Scientist: How does a small protein grip a site where exposed backbone and hydrophobic side chains lie among charged groups that water already solvates well? The target is the abasic site processing protein of Lentilactobacillus hilgardii: MADKREGVTMCGRYYFDVLKSKRLQKLVNLLEKAGINVKTGEVFPNDVTAVINASHQKTQLSGIKWGLDGFRENQLIINARAESVTDKKMFRTPFLTNRCLFPMSGFYEWSRAKDKFYFTYPDDQLIFVGGFIRNEQDGPRSIIMTTEPNQNVSPIHNRMPVLIGEKDIKQWLFDNDFARGLIQHRMLALSVTKVPK

The starting design is a 76-residue minibinder: QKRKRMLAMKFETIDRMNEFLDIFDKLFPNMEVYLDDDGDDDEVVLLIPYDSFTDEELEKLIKLLKKFGDYTEIEE

Here is the predicted structure of the unmutated complex.
């Protein structure tokens, strides 16, 4: 039986690498000053993660658990496909009213040959991955949005995270028409580095 | 340094995935699994983090996977 690549981006985890980014360390410092502890390094579903979201028409930095409650006990929904996000009952309202961003230094994807690749913007710019927050029974929870791969990712994997430019953060958070338009476009070009084994 | 192991399974329908999970949940009642999207698409993708499995648990998982077909290990 042949191995098949799956359509799940970042292999159910992502990296919040404060050792490689002074900007990410500053975000952690701000959260800690507010009494909020977030996961750094390798981040998994159910971890409290650093997100940028909105409250009272202002941007804010929050600690939010990753993964929405699923349909069964011990099941988390960790990704939402941008292509259908407004068509799905469980995603539509939180996408339209409670968008967020996940700041990262970069993300990993695996090829069919099991080679690991690291995707970044040039000049150590942060990547801001789009998502949204839904209030669950145990509090707010976040989800990462995915989309079709651009030309940099498609040779390696058949999905990628939704990427929000830093200049677009406020429009992503506050402007529904902007957000709907953004997810219809191809994601910006990325630098690709093969990770040595 | 711990290695992270993630299994990805693709199902044609959510009903097919639930057939798998009905068995899986009995074998591993406290294991957390991850779903890509809400499962209402033509392609349903399930992720199983098995990095903490004992050899006995892994053997049980492999037997179950053989009954249900294709899977992809994402990281070793």
């Amino acid at each position: 039986m042949a191995d098949k690549r799956e359509g799940v981006t970042m292999c159910g985890r992502y990296y919040f690498d404060v050792l490689k980014s002074k900007r990410l360390q500053k975000l952690v410092n701000l959260l800690e000053k507010a009494g909020i502890n977030v996961k750094t390094g390798e981040v998994f579903p159910n971890d409290v993660t650093a997100v940028i979201n909105a409250s009272h028409q202002k941007t804010q930095l929050s600690g939010i658990k990753w993964g929405l409650d699923g349909f069964r006990e011990n099941q988390l929904i960790i990704n939402a496909r941008a292509e259908s996000v407004t068509d799905k009952k469980m995603f539509r309202t939180p996408f339209l009213t409670n968008r967020c961003l996940f700041p990262m230094s970069g993300f990993y994807e695996w090829s069919r040959a099991k080679d690991k690749f690291y995707f970044t913007y040039p000049d150590d710019q942060l990547i801001f991955v789009g998502g949204f927050i839904r209030n669950e029974q145990d509090g707010p929870r976040s989800i990462i949005m995915t989309t079709e791969p651009n030309q940099n990712v498609s040779p390696i994997h058949n999905r990628m995270p939704v990427l929000i430019g830093e200049k677009d953060i406020k429009q992503w958070l506050f402007d529904n028409d902007f957000a709907r338009g953004l997810i219809q476009h191809r994601m910006l070009a990325l630098s690709v580095t093969k990770v040595p084994k | 340094q711990k290695r992270k192991r993630m299994l990805a399974m693709k199902f044609e329908t959510i009903d097919r995935m639930n057939e798998f999970l009905d068995i899986f949940d009995k074998l591993f009642p406290n294991m957390e699994v991850y779903l890509d999207d809400d499962g209402d698409d033509d392609e349903v993708v399930l992720l199983i983090p098995y990095d903490s499995f004992t050899d006995e648990e892994l053997e049980k998982l492999i037997k179950l996977l053989k009954k249900f077909g294709d899977y992809t290990e994402i990281e070793e």

Colleague: The structures and outcomes here are all computed predictions, with no binding measured. In the starting model, the binder's second strand pairs with the target's backbone around L76 and I78. Its first helix meets target R72, and an acidic loop faces target R81 and K88.

Scientist: What does the first trial, L21W/L35M/E73Y, do?

Colleague: Predicted binding is improved. On the first helix, W21 lies against target R72 and also reaches Q75, which leucine does not. On the second strand, M35 keeps the backbone pairing and adds target Q75 to its contacts with F71 and I77. Y73, on the fourth strand, loses a backbone hydrogen bond to target K114. Fuller packing around Q75 may explain the gain, though this trial cannot credit any one mutation. All three are carried forward in the parent sequence.

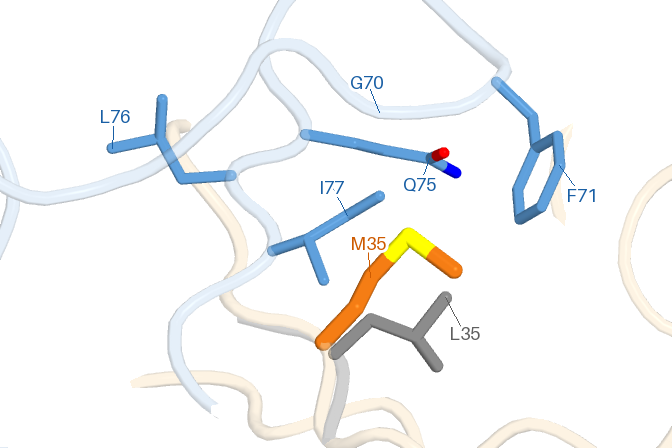
L35M beside target F71, Q75 and I77, with the old side chain gray, the new one orange and target residues blue. The close-ups each come from a single predicted structure, whose polar contacts are dashed; the text goes by what most predictions agree on, which may be fewer bonds.

Scientist: What about Y71D, in a binder loop?

Colleague: Predicted binding is essentially unchanged. Neither side chain makes a lasting contact with the target, which probably explains the tolerance. The parent sequence stays as it is.

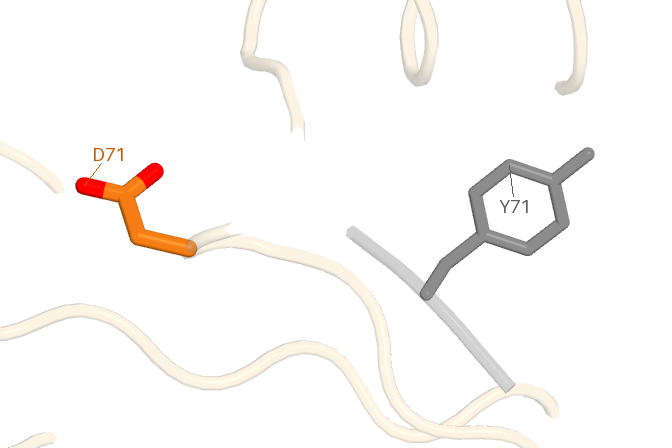
Y71D, with the old binder overlaid on the new pose and no target residue near enough to draw.

Scientist: And R3K/D40N/T72R?

Colleague: There is no appreciable change in predicted binding, so none is kept. In the binder's loops, K3 gives up arginine's contacts with target F44 and P45, while N40 gains a backbone hydrogen bond to target K88. The new fourth-strand arginine bonds to the backbone of target E6. Gains and losses may cancel.

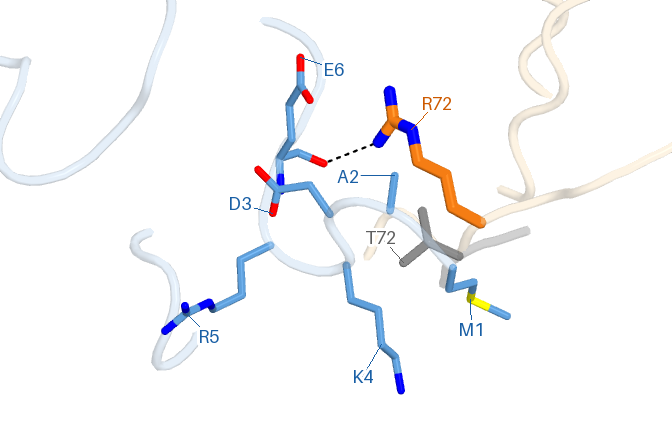
T72R near target K4, R5 and E6.

Scientist: How does W21L/L46A/E76N fare?

Colleague: Predicted binding is greatly reduced. L21 still meets target R72 but not Q75, and A46, on the third strand, loses a faint contact with that same glutamine. At the binder's end, N76 replaces salt bridges to target R13 and K116 with hydrogen bonds to Y15 and K116. Binder I14 and M17 also leave target F71, suggesting a loosened helix, but the three effects cannot be separated here.

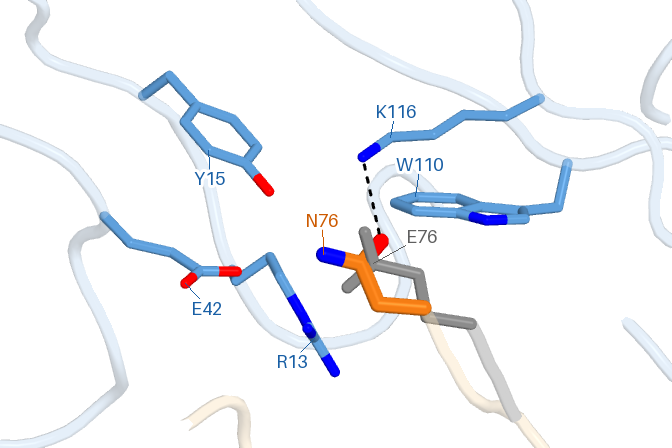
E76N among target R13, Y15, W110 and K116.

Scientist: What happens with K10H/M31Y/V33L?

Colleague: This set reduces predicted binding. H10, on the first strand, gains contacts with target R5, loop residue Y31 makes a backbone hydrogen bond to target N74, and L33 preserves the strand pairing. However, the binder shifts, and its I14 and M17 come away from target F71. The added bonds apparently do not repay that loss.

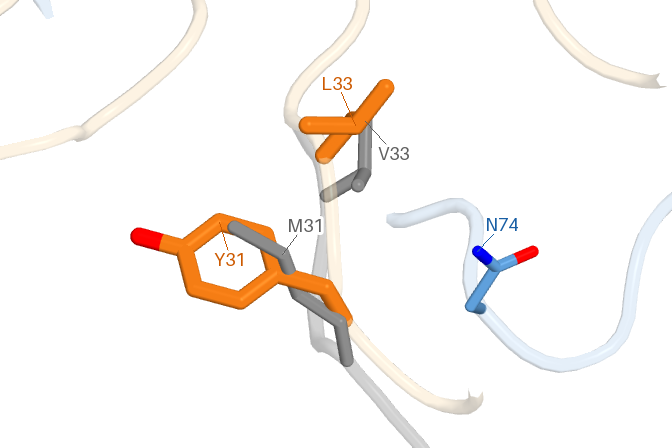
V33L and M31Y beside target N74.

Scientist: And D37N, in the acidic loop?

Colleague: Predicted binding is reduced. D37 forms a salt bridge with target K88, hydrogen-bonds to the backbone of R81 and nestles against A80 and F91. Asparagine is similar in size but neutral, and holds on only to K88. The charge seems to help seat this loop.

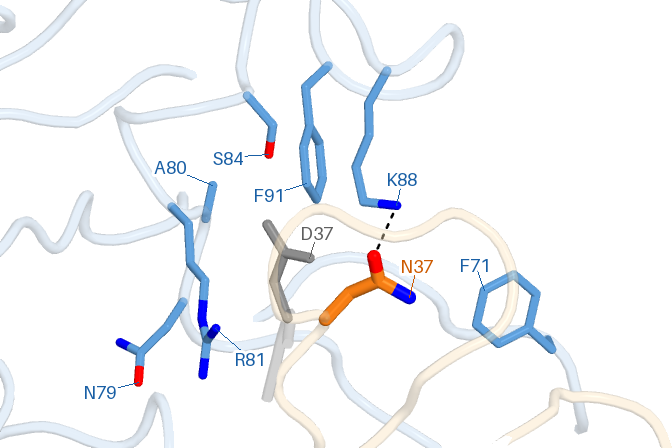
D37N among target R81, K88 and F91.

Scientist: What does E76N do alone?

Colleague: It improves predicted binding and joins the parent sequence. The glutamate's salt bridges to target R13 and K116 disappear, as does its contact with W110. Instead, asparagine rests against target C11 and makes a backbone hydrogen bond to R13. Elsewhere, binder Y34 reaches target G12 and binder V44 reaches target F71. Exposed salt bridges often contribute little because water competes for both partners, so a shorter, neutral residue may fit better here.

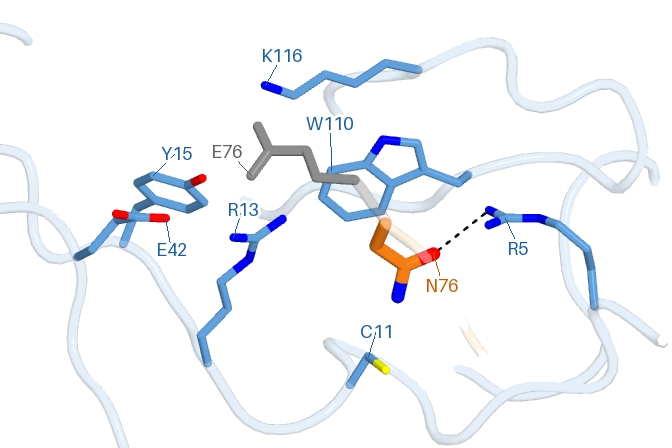
E76N with target C11, R13, W110 and K116.

Scientist: How about K4R/W21L/M35L?

Colleague: Predicted binding drops sharply, and the pose moves. On the first strand, R4 gains a backbone hydrogen bond to target R13 but puts two positive charges close together. L35 retains methionine's contacts, whereas L21 loses target Q75. Repulsion and thinner helix packing could both contribute.

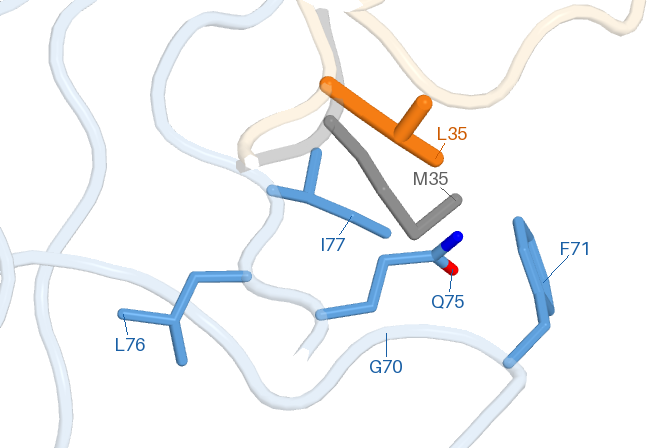
M35L beside target F71, Q75 and I77.

Scientist: What follows from D22H, on the first helix?

Colleague: A large reduction in predicted binding. The aspartate's salt bridge to target R72 is gone, and histidine finds no stable partner. The binder shifts, and its M17 separates from target F71 and Q75. This particular charge pair probably helps position the whole helix.

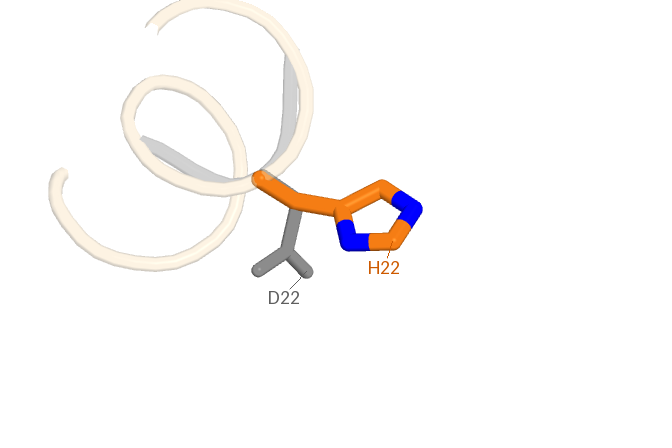
D22H, with the old binder superposed on the new pose and no target residue within drawing range.

Scientist: And D36A, on the second strand?

Colleague: Predicted binding is much reduced. Both residues touch target V8, so the local contacts do not explain it. The pose changes, though, with binder I14 leaving target F71 and binder M6 leaving target C11.

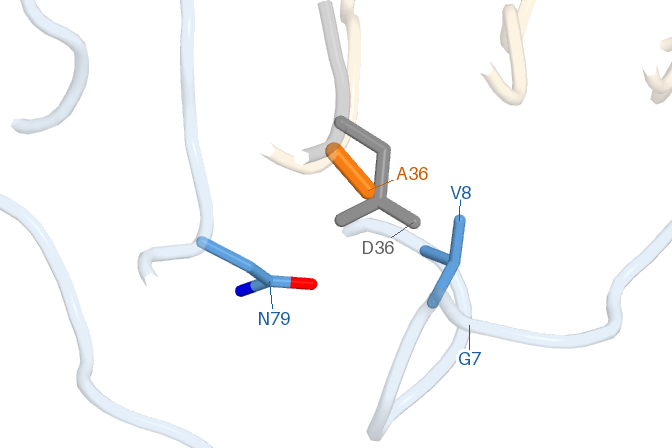
D36A near target G7, V8 and N79.

Scientist: What does W21L do by itself?

Colleague: It strongly reduces predicted binding. Leucine still contacts target R72 but cannot span to Q75 as the broad indole ring does. The binder moves, and its M17 loses target F71 and Q75. This isolates the value of tryptophan, and suggests that its removal contributes to both earlier combinations containing W21L.

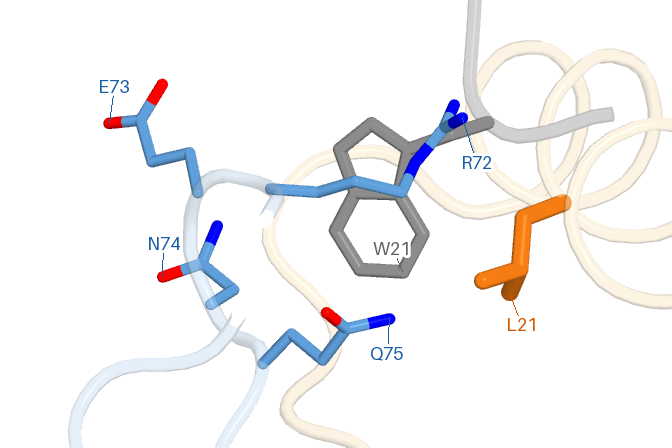
W21L beside target R72 and Q75.

Scientist: How does N18Q, on the same helix, turn out?

Colleague: Predicted binding falls steeply. Asparagine hydrogen-bonds to target R72, while glutamine merely lies against it. The amide is the same, so one extra methylene probably carries it out of bonding position.

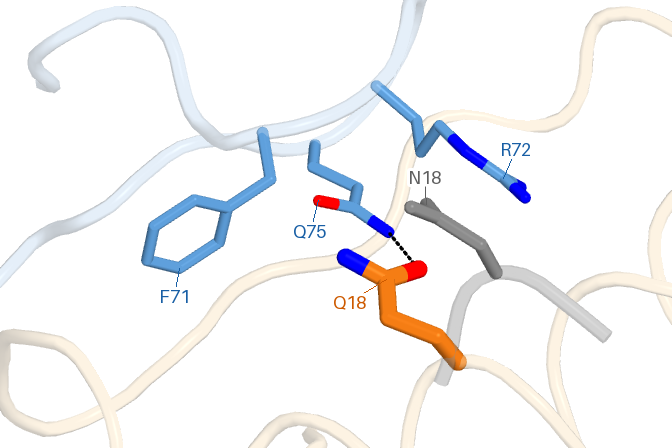
N18Q with target F71, R72 and Q75.

Scientist: What about E75D, on the fourth strand?

Colleague: Predicted binding is reduced. Either acid only grazes target K114, offering no direct explanation. Farther away, binder Y34 loses target G12 and binder V44 loses target F71.

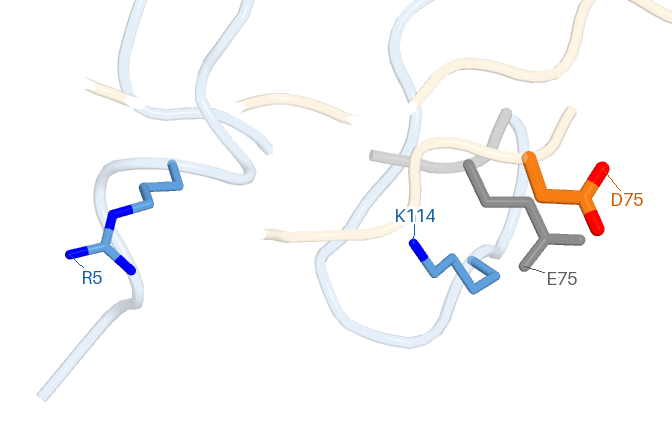
E75D near target R5 and K114.

Scientist: And E75Y?

Colleague: That leaves predicted binding about the same, and the parent sequence keeps glutamate. Tyrosine brushes target C11 as well as K114. Negative charge therefore seems unnecessary here, and aspartate's drawback may be its shorter reach or its weaker preference for strands.

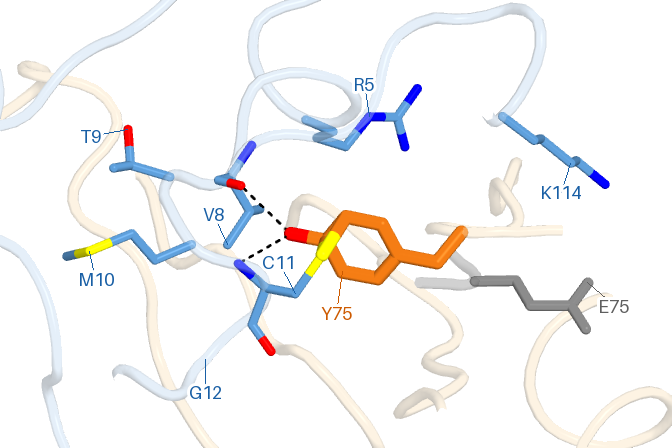
E75Y near target V8, C11 and K114.

Scientist: What is the effect of L46E, on the third strand?

Colleague: Predicted binding is greatly reduced. The complex can no longer be placed reliably, so there are no new contacts to interpret. Leucine only skims target Q75, and its main job may be to support the binder's fold, which a charge could disturb.

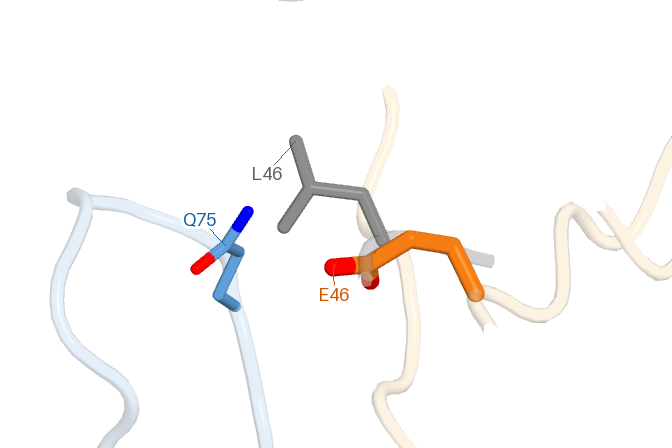
L46E beside target Q75.

Scientist: What does D37N do now that the parent sequence carries N76?

Colleague: Again, predicted binding is reduced. The salt bridge to target K88 and the hydrogen bonds with R81 give way to glancing contacts. Binder D38 picks up a salt bridge to target R81, evidently without making up the difference.

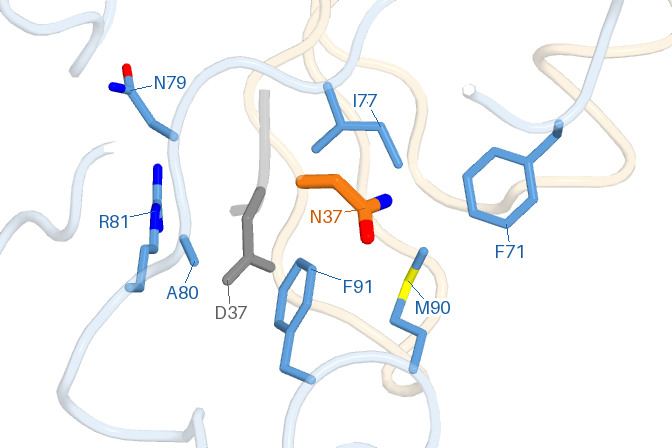
D37N among target N79, R81, M90 and F91.

Scientist: And D37E?

Colleague: It cuts predicted binding severely. Glutamate keeps the salt bridge to target K88 and the hydrogen bonds with R81, but loses the close packing against A80, R81 and F91. Taken with asparagine, this suggests that the position needs both a negative charge and a short side chain.

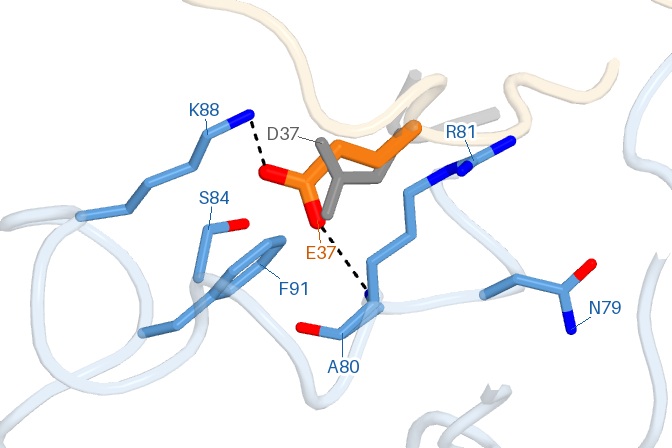
D37E among target A80, R81, K88 and F91.

Scientist: How does E32Q/Y34R/D37E fare?

Colleague: Predicted binding is far weaker, and the binder shifts. Loop residue Q32 loses the hydrogen bond to target N46. On the second strand, R34 keeps target P45 and I78 but drops tyrosine's contacts with G12 and L76. E37 still pairs with target K88 but loses R81. Since D37E is so costly alone, the other two mutations cannot be judged separately.

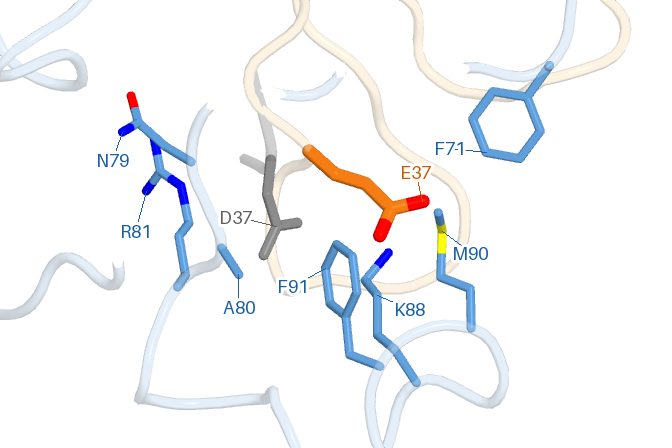
D37E with target R81, K88 and F91.

Scientist: Which design is best overall?

Colleague: The one carrying L21W/L35M/E73Y/E76N. Its predicted binding is greatly improved over the start, and its interface is modelled with confidence. Its sequence is: QKRKRMLAMKFETIDRMNEFWDIFDKLFPNMEVYMDDDGDDDEVVLLIPYDSFTDEELEKLIKLLKKFGDYTYIEN

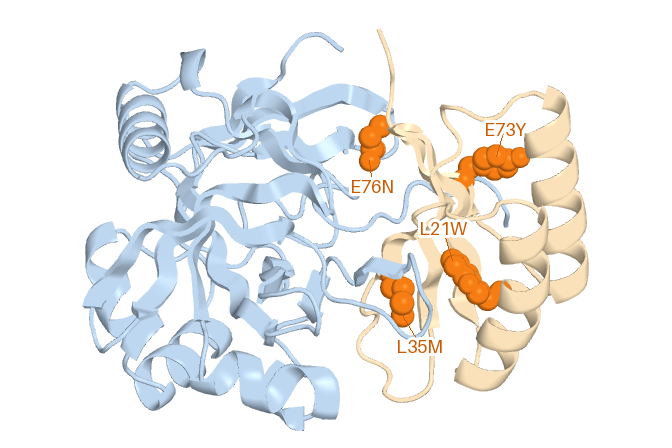
The final complex, with the target pale blue, the binder pale orange and side chains that differ from the start as orange spheres.

Scientist: So what does this target want from a binder?

Colleague: The predictions favor a strand that pairs with the backbone of target N74, L76 and I78, with binder Y34 and M35 covering the neighboring side chains, although neither is tested alone. Beside it, they favor a helix that holds target R72 through a short amide at binder position 18, a broad aromatic at 21 and an acid at 22, while binder I14 and M17 cover target F71. They also prefer aspartate at binder position 37, facing target R81 and K88, and asparagine over glutamate at binder position 76, near target C11 and R13.

The changes to avoid in the binder, by these predictions, are shrinking W21, lengthening N18 or D37, replacing the acids at 22, 36 or 37, shortening E75 and putting an acid at 46. Binder position 71 looks more forgiving. Across this site, the models favor side chains of the proper reach and shape, and a complementary charge alone is not enough.